Shaping an antibody interface against a DUF3775 protein

The target is a DUF3775 domain-containing protein from Rhodobacterales, possibly just one domain of it: MTELAIPPHALRRMIEQLRTLSVADTPSEDAGHDMRRGELQAEIEALDRDQQHELVALLWLGRGDFTDDEWEDAVALARERHVGPCFDYVMSHPMAADELAAGLEEIGHDDVLSDVSR

The starting binder is an antibody Fv: VH: EVQLVESGGGLVQPGGSLRLSCAASGFEFEKNYMNWVRQAPGKGLEWVSYISKKSRLTYYADSVKGRFTISRDNAKNSLYLQMNSLRAEDTAVYYCARNNYLSNKGRTRRAIDYWGQGTLVTVSS VL: DIVMTQSPLSLPVTPGEPASISCRSSQSLVDFAGIKRLDWYLQKPGQSPQLLIYLASLRASGVPDRFSGSGSGTDFTLKISRVEAEDVGVYYCMQSFAYRTFGQGTRLEIK

The two are predicted to dock like this:
């Protein structure tokens, strides 16, 4: 089983937050939406650089650009390629919640998803 | 030899339900994401849904969300599509399609690489 | 949704001559890692679709080398260097960057 530097509960929370933001799909007049967006940004920005690289690598695994056997390669690529602010990169992926969940399934951490599986 | 064989299509009235099946053989079914793709008569291809290896993740096109449910049984090498609240615009040939990891120059990438022959669903009064 | 636009929609070709099919997306299909999330399919008359090209330029197993794919960003091209009778059918591009969207199809016919 691949060990993650990002705590599992933080990943579950980020996936839930991403799904909530996607479902809301309401313009900026919803103060609750702005607050939820700010909470997710703060959560991602609290990750150290190694943890942020893991988050990006999970997205790439979930997209099918790497297999679980290529986890180390995906993390190394995330380190070599600066994607800009991690929050902005994550939000540029319209399927980010699903991609993170799929990445966790690929590396055997899908038990984290028991509360967010749909 | 890889095979995907769809079944369960037929004539159904609007508002009705139908369950499609896809029997897989010749590969390790449980190691592949699976898709449903449809094609209305005389029209182009439309992706419908996919499901991850352990069913933890499912996704649907907006046109079918809330009405269709994708599922799989890895012990039976089978993929399913439960279609409820059917509409005339759901009339199509439904294809089962494998999302496989393809290798080129030492890199592996996931892509839809094999399609079944399809099963026709007709929604008509 | 990412809109995929193919041109031409109908392509009559003399056997032995080259053919070119364009696919344009409403937004870039290339991510930070350089992965180009564009695949090409051929549906021959009366058959199910078959994969020709994945990730913009990689030929699927068994696809003749007269087929080639290129492009980046929002513009992608499928080329057939010398059209043969068995190439007749409808060609679809598909993006897999965000969800999955097919182009309208290009019908290739022998003239």
């Amino acid at each position: 089983m691949t060990e993650l530097a990002i705590p599992p509960h933080a990943l579950r929370r980020m996936i839930e937050q991403l799904r909530t933001l996607s479902v809301a799909d309401t313009p900026s007049e919803d103060a609750g939406h702005d607050m939820r967006r700010g909470e997710l940004q703060a959560e991602i920005e609290a990750l150290d650089r190694d943890q942020q690289h893991e988050l990006v690598a999970l997205l790439w695994l979930g997209r099918g650009d790497f297999t679980d056997d290529e986890w180390e390669d995906a993390v190394a690529l995330a380190r070599e390629r600066h994607v800009g602010p991690c929050f902005d990169y994550v939000m540029s992926h319209p399927m980010a919640a699903d991609e993170l969940a799929a990445g966790l399934e690929e590396i055997g951490h899908d038990d984290v998803l028991s509360d967010v599986s749909r | 030899e890889v095979q995907l064989v769809e079944s369960g299509g037929g004539l159904v009235q609007p508002g009705g339900s139908l369950r499609l099946s896809c029997a897989a053989s010749g590969f390790e079914f449980e190691k592949n994401y699976m898709n449903w793709v449809r094609q209305a008569p005389g029209k182009g291809l439309e992706w419908v849904s996919y499901i991850s290896k352990k069913s933890r993740l499912t996704y649907y096109a907006d046109s079918v969300k809330g009405r269709f449910t994708i599922s799989r049984d890895n012990a039976k090498n089978s993929l399913y599509l439960q279609m409820n609240s059917l509409r005339a615009e759901d009339t199509a040939v439904y294809y089962c399609a494998r999302n496989n990891y393809l290798s080129n120059k030492g890199r592996t990438r996931r892509a839809i690489d094999y399609w079944g022959q399809g099963t026709l669903v007709t929604v008509s009064s | 949704d990412i809109v995929m636009t193919q041109s031409p929609l109908s392509l009559p070709v003399t056997p032995g001559e080259p053919a070119s099919i364009s696919c344009r997306s409403s937004q870039s299909l290339v991510d930070f890692a350089g992965i180009k999330r564009l695949d090409w399919y051929l549906q021959k008359p009366g058959q199910s679709p078959q994969l020709l090209i994945y990730l913009a330029s990689l030929r699927a197993s068994g696809v003749p080398d007269r087929f080639s794919g290129s492009g980046s960003g929002t513009d992608f091209t499928l080329k057939i260097s010398r059209v043969e009778a068995e190439d007749v059918g409808v060609y679809y591009c598909m993006q897999s960057f965000a969800y999955r969207t097919f182009g309208q199809g290009t019908r290739l016919e022998i003239k």

The site is largely acidic. The heavy chain faces target residues D98, E105, E106 and D110, both chains meet the stretch from G62 to T67, and the light chain also reaches Y89 and M95. Antibody residues are prefixed H: or L: and numbered sequentially along each chain, while target residues have no prefix. All structures and outcomes here are computed, and none has been checked by experiment. Each mutant is built on the incumbent, the best design so far, and compared with it.

What does H:R109G/L:F32Y do? It underperforms badly in silico. In the starting design, H:R109 in CDR-H3 hydrogen-bonds to the D65 backbone, and L:F32 in CDR-L1 rests against V83 and Y89. Glycine removes a side chain and tyrosine adds a hydroxyl, but the mutant cannot be placed reliably, so the cause stays open.

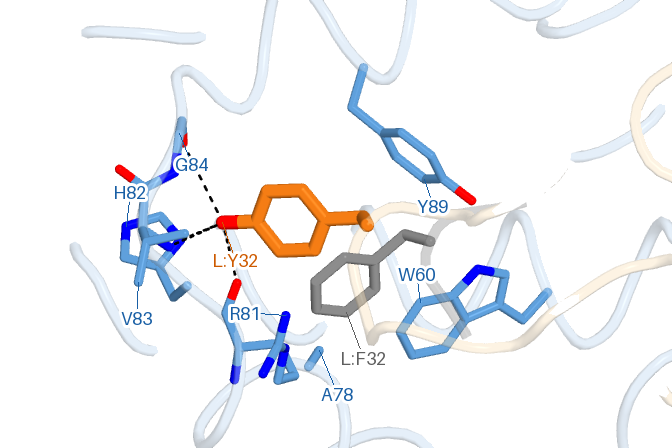
L:F32Y near V83 and Y89, with the old side chain gray, the new one orange and target residues blue. Here and below, any dashes link polar atoms that lie close in one sampled model; the text follows the consensus of the predictions, so the two can differ.

How about H:Y33W/L:F32N? This mutant is a better predicted binder and becomes the incumbent. In CDR-H1, tryptophan preserves the hydrogen bond to E106 and lays its larger ring against A102. The asparagine gives up V83 but stays against Y89 and hydrogen-bonds to S92. Either substitution could supply the gain, which comes even as H:R109 loses its backbone bond.

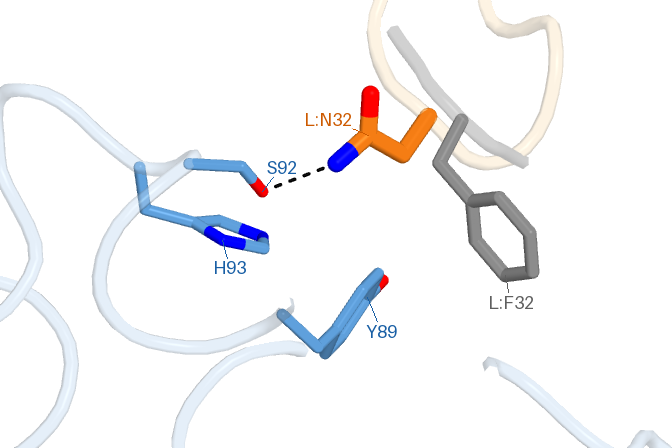
L:F32N beside Y89, S92 and H93, with the old binder laid onto the new pose.

What follows from H:Y59R/L:Y99H? The pair is expected to enhance affinity, and both are kept. H:Y59 simply leaned on D98, whereas arginine forms a salt bridge with it, plausibly outweighing repulsion from nearby R19. In CDR-L3, histidine maintains the contact with M95 but drops the tyrosine's hydrogen bond to R118.

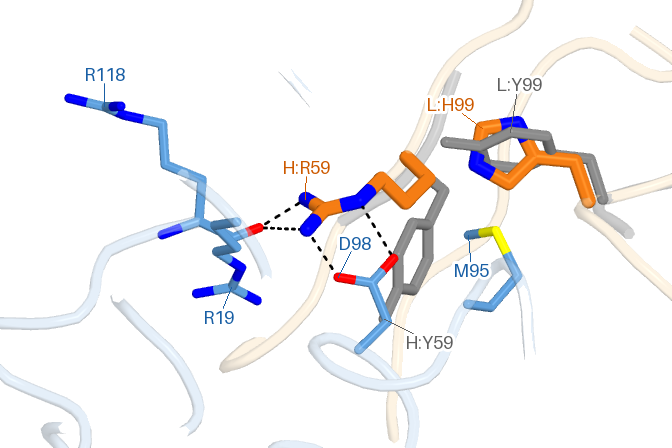
H:Y59R/L:Y99H with R19, M95, D98 and R118.

And H:K54D/L:F97L? It is a far poorer predicted binder, with no dependable pose. H:K54 in CDR-H2 lies against E105 and pairs with D110, so aspartate would probably be repelled by both. Leucine also replaces the ring that covers P94, which may add to the loss.

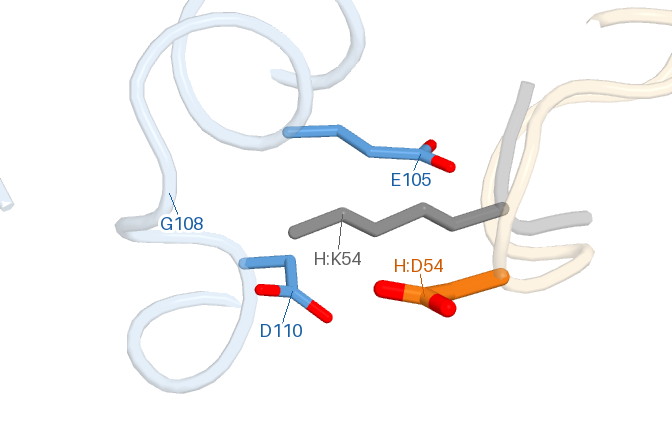
H:K54D near E105 and D110.

What happens with H:K53R/H:K54E? Affinity is expected to fall sharply. The incumbent's two lysines form salt bridges with E106 and D110, respectively. Arginine conserves the first charge, while glutamate reverses the second. No trustworthy pose emerges, but a second failure with an acid at H:54 points toward charge repulsion.

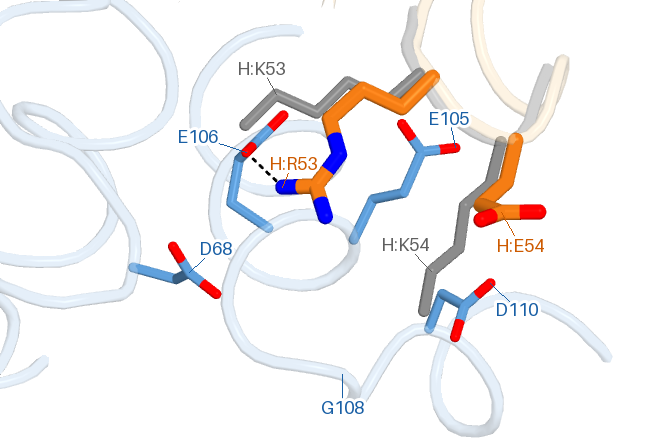
H:K53R/H:K54E with E105, E106 and D110.

Where does H:R56F/L:D31S lead? It underperforms by a wide margin in silico. Phenylalanine lies against E105, D110 and L113 but lacks the arginine's salt bridge to D110. Serine exchanges the L:D31 salt bridge with R63 for a hydrogen bond to D65. The pose shifts and H:Y101 loses its bond to E106, so the damage is hard to assign to one site.

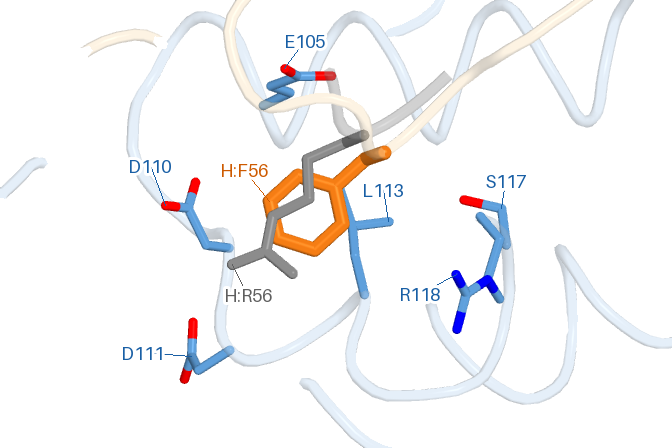
H:R56F beside E105, D110 and L113.

How does L:D31G/L:F97Y fare? Predicted binding is much weaker, and the binder's placement is uncertain. Glycine cannot pair with R63, and tyrosine adds a hydroxyl to the ring resting on P94. Both substitutions at L:31 remove its charge, suggesting that the R63 bridge matters, although neither is tested alone.

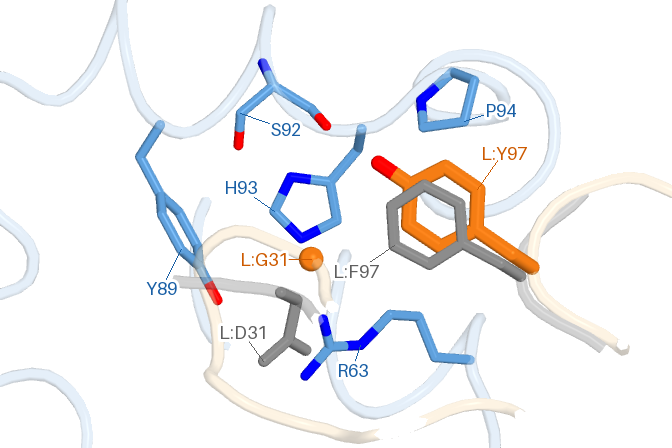
L:D31G/L:F97Y near R63 and P94, with the mutant laid onto the earlier design's pose.

What of H:R56Y/L:N32L? This is a much poorer predicted binder. Tyrosine contacts D110 and L113, giving up the arginine's salt bridge and its backbone bond to E105. Leucine touches Y89 as asparagine did, but its side chain cannot hydrogen-bond. The neighbouring lysines also lose some packing, and new CDR-H3 contacts with D65, T67 and E70 evidently do not compensate.

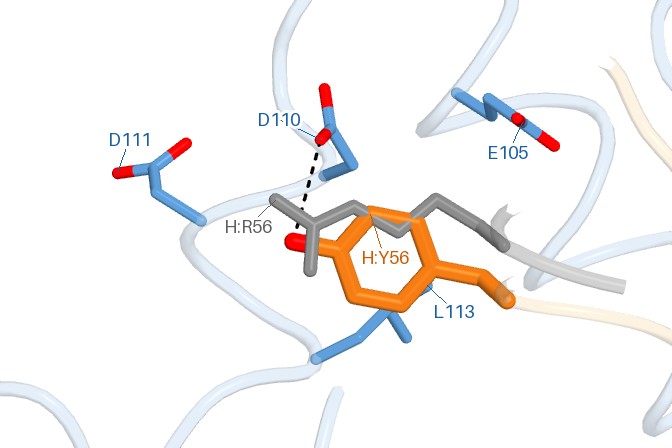
H:R56Y near E105, D110 and L113.

What comes of H:S55N/H:Y101I? The pair is expected to reduce affinity greatly, and it yields no credible pose. H:S55 only grazes E105, whereas H:Y101 in CDR-H3 covers G64 and T67 and hydrogen-bonds to E106. Isoleucine offers neither ring nor hydroxyl, making it the likelier culprit.

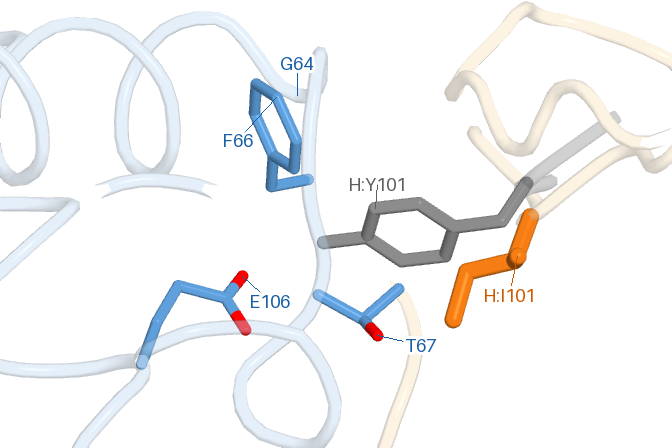
H:Y101I with G64, T67 and E106.

How does H:Y101S/L:R37H compare? In silico it underperforms severely, again without a reliable pose. Serine has a hydroxyl but is probably too short to span the tyrosine's contacts. L:R37 lies against R63 and forms a salt bridge with D65, a role that the shorter, mostly neutral histidine is unlikely to fill.

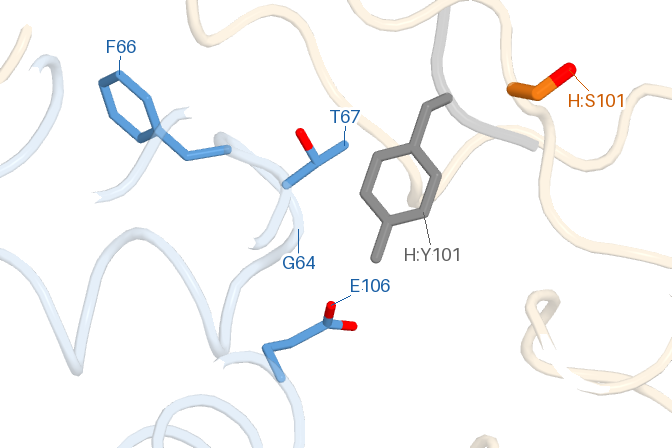
H:Y101S with G64, T67 and E106.

What is the effect of H:R56N/H:L57K? A large drop in affinity is expected. Asparagine sacrifices the reach and charge with which H:R56 engages D110, and lysine puts a charge where leucine nestles against D98 and A102. The modelled pose is too uncertain to separate the two, but positive charge near an acid is apparently no guarantee.

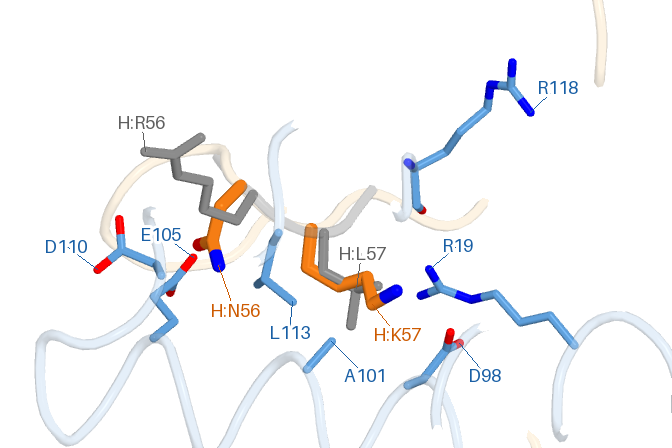
H:R56N/H:L57K near D98, E105 and D110, with the mutant laid onto the earlier design's pose.

What about H:S55T/L:H99Q? Predicted affinity is essentially unchanged, so the incumbent stays. Threonine brushes E105 just as serine did, and glutamine has less contact with M95 than histidine had. Other contacts come and go, and both positions seem to tolerate these modest polar changes.

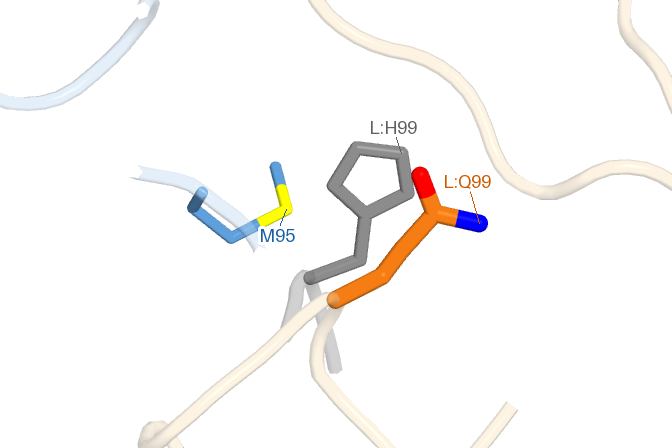
L:H99Q beside M95.

How does H:R56Y/L:A98V turn out? It outperforms the incumbent in silico and replaces it. Tyrosine forgoes the salt bridge but lies across E105, D110 and L113. Valine extends the alanine's contact with M95 to P94, and L:N32 gains hydrogen bonds to R63 and H93. The same tyrosine fared poorly alongside L:N32L, so the difference probably lies in the light chain, with valine's added packing, asparagine's polar bonds, or both.

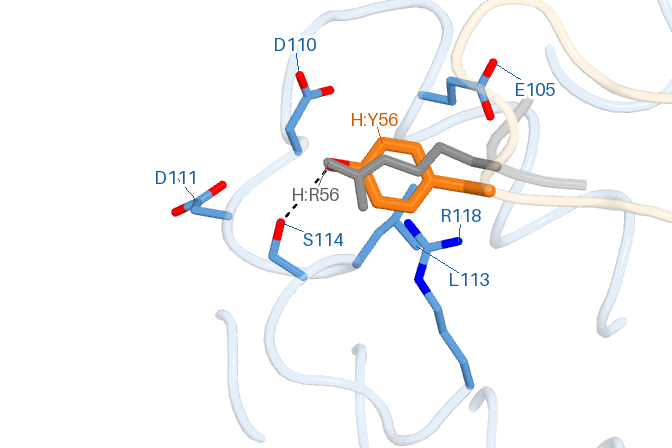
H:R56Y with E105, D110 and L113.

What does H:W33Q/L:F97Q bring? This mutant is a far poorer predicted binder. The tryptophan sat against A102 and the phenylalanine against P94, while the glutamines merely skim E106 and M95. Flexible polar side chains are probably weak replacements for rings on these small nonpolar surfaces. Elsewhere, bonds to G62, R63 and D65 disappear.

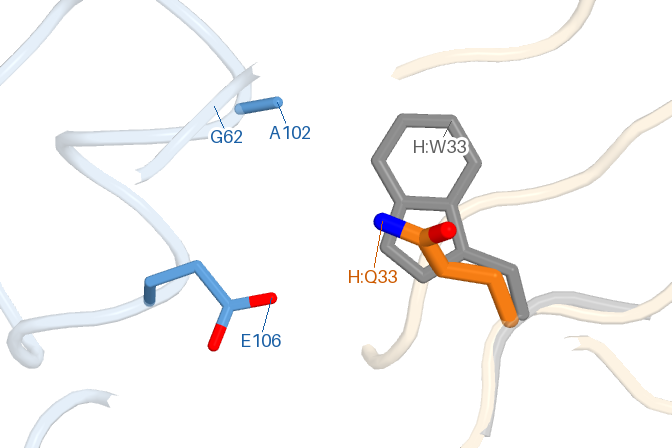
H:W33Q near G62, A102 and E106.

And what of H:K54R/L:I35N? It is expected to enhance affinity and becomes the incumbent. Arginine retains the lysine's salt bridge with D110 and its contacts with E105, then adds a hydrogen bond to the E105 backbone. L:35 scarcely reaches D65 as either residue, so arginine is the more plausible contributor, though it is not tested alone.

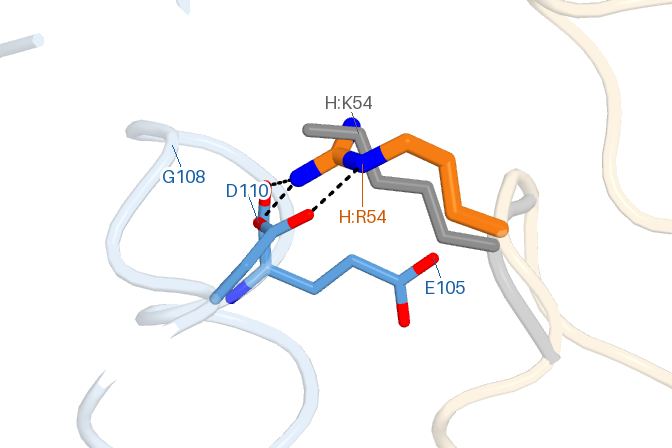
H:K54R with E105, G108 and D110.

That mutant is the best design overall, a far better predicted binder than the start, with a confidently modelled interface. It carries H:Y33W/H:K54R/H:R56Y/H:Y59R and L:F32N/L:I35N/L:A98V/L:Y99H.

Its sequence is: VH: EVQLVESGGGLVQPGGSLRLSCAASGFEFEKNWMNWVRQAPGKGLEWVSYISKRSYLTRYADSVKGRFTISRDNAKNSLYLQMNSLRAEDTAVYYCARNNYLSNKGRTRRAIDYWGQGTLVTVSS VL: DIVMTQSPLSLPVTPGEPASISCRSSQSLVDNAGNKRLDWYLQKPGQSPQLLIYLASLRASGVPDRFSGSGSGTDFTLKISRVEAEDVGVYYCMQSFVHRTFGQGTRLEIK

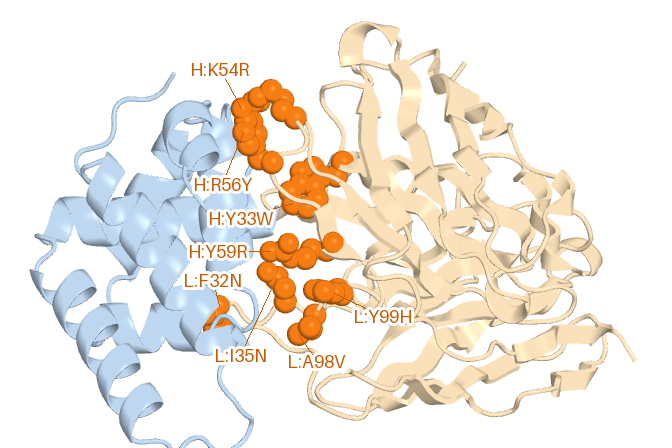
The final complex, with the target pale blue, the binder pale orange and side chains that differ from the start as orange spheres.

So what does this target want? With the caveat that every substitution comes paired, the predictions favor positive side chains facing its acids: H:K53 at E106, H:R54 at D110, H:R59 at D98 and L:R37 at D65. Its own R63 is met by the acidic L:D31. They also favor rings and nonpolar bulk on its exposed surfaces: H:W33 on A102, H:Y101 across G64 and T67 with a bond to E106, and L:F97 and L:V98 over P94 and M95. Tyrosine suits H:56 in the right company, while L:32 does well with a small amide that can bond to Y89, S92 and H93.

The predictions argue against acids at H:54, removing the charge at L:31, and giving up the rings at H:33 or H:101. Every mutant that alters L:F97 also fares poorly, even with tyrosine. H:55, L:35 and L:99 appear to leave more room for change.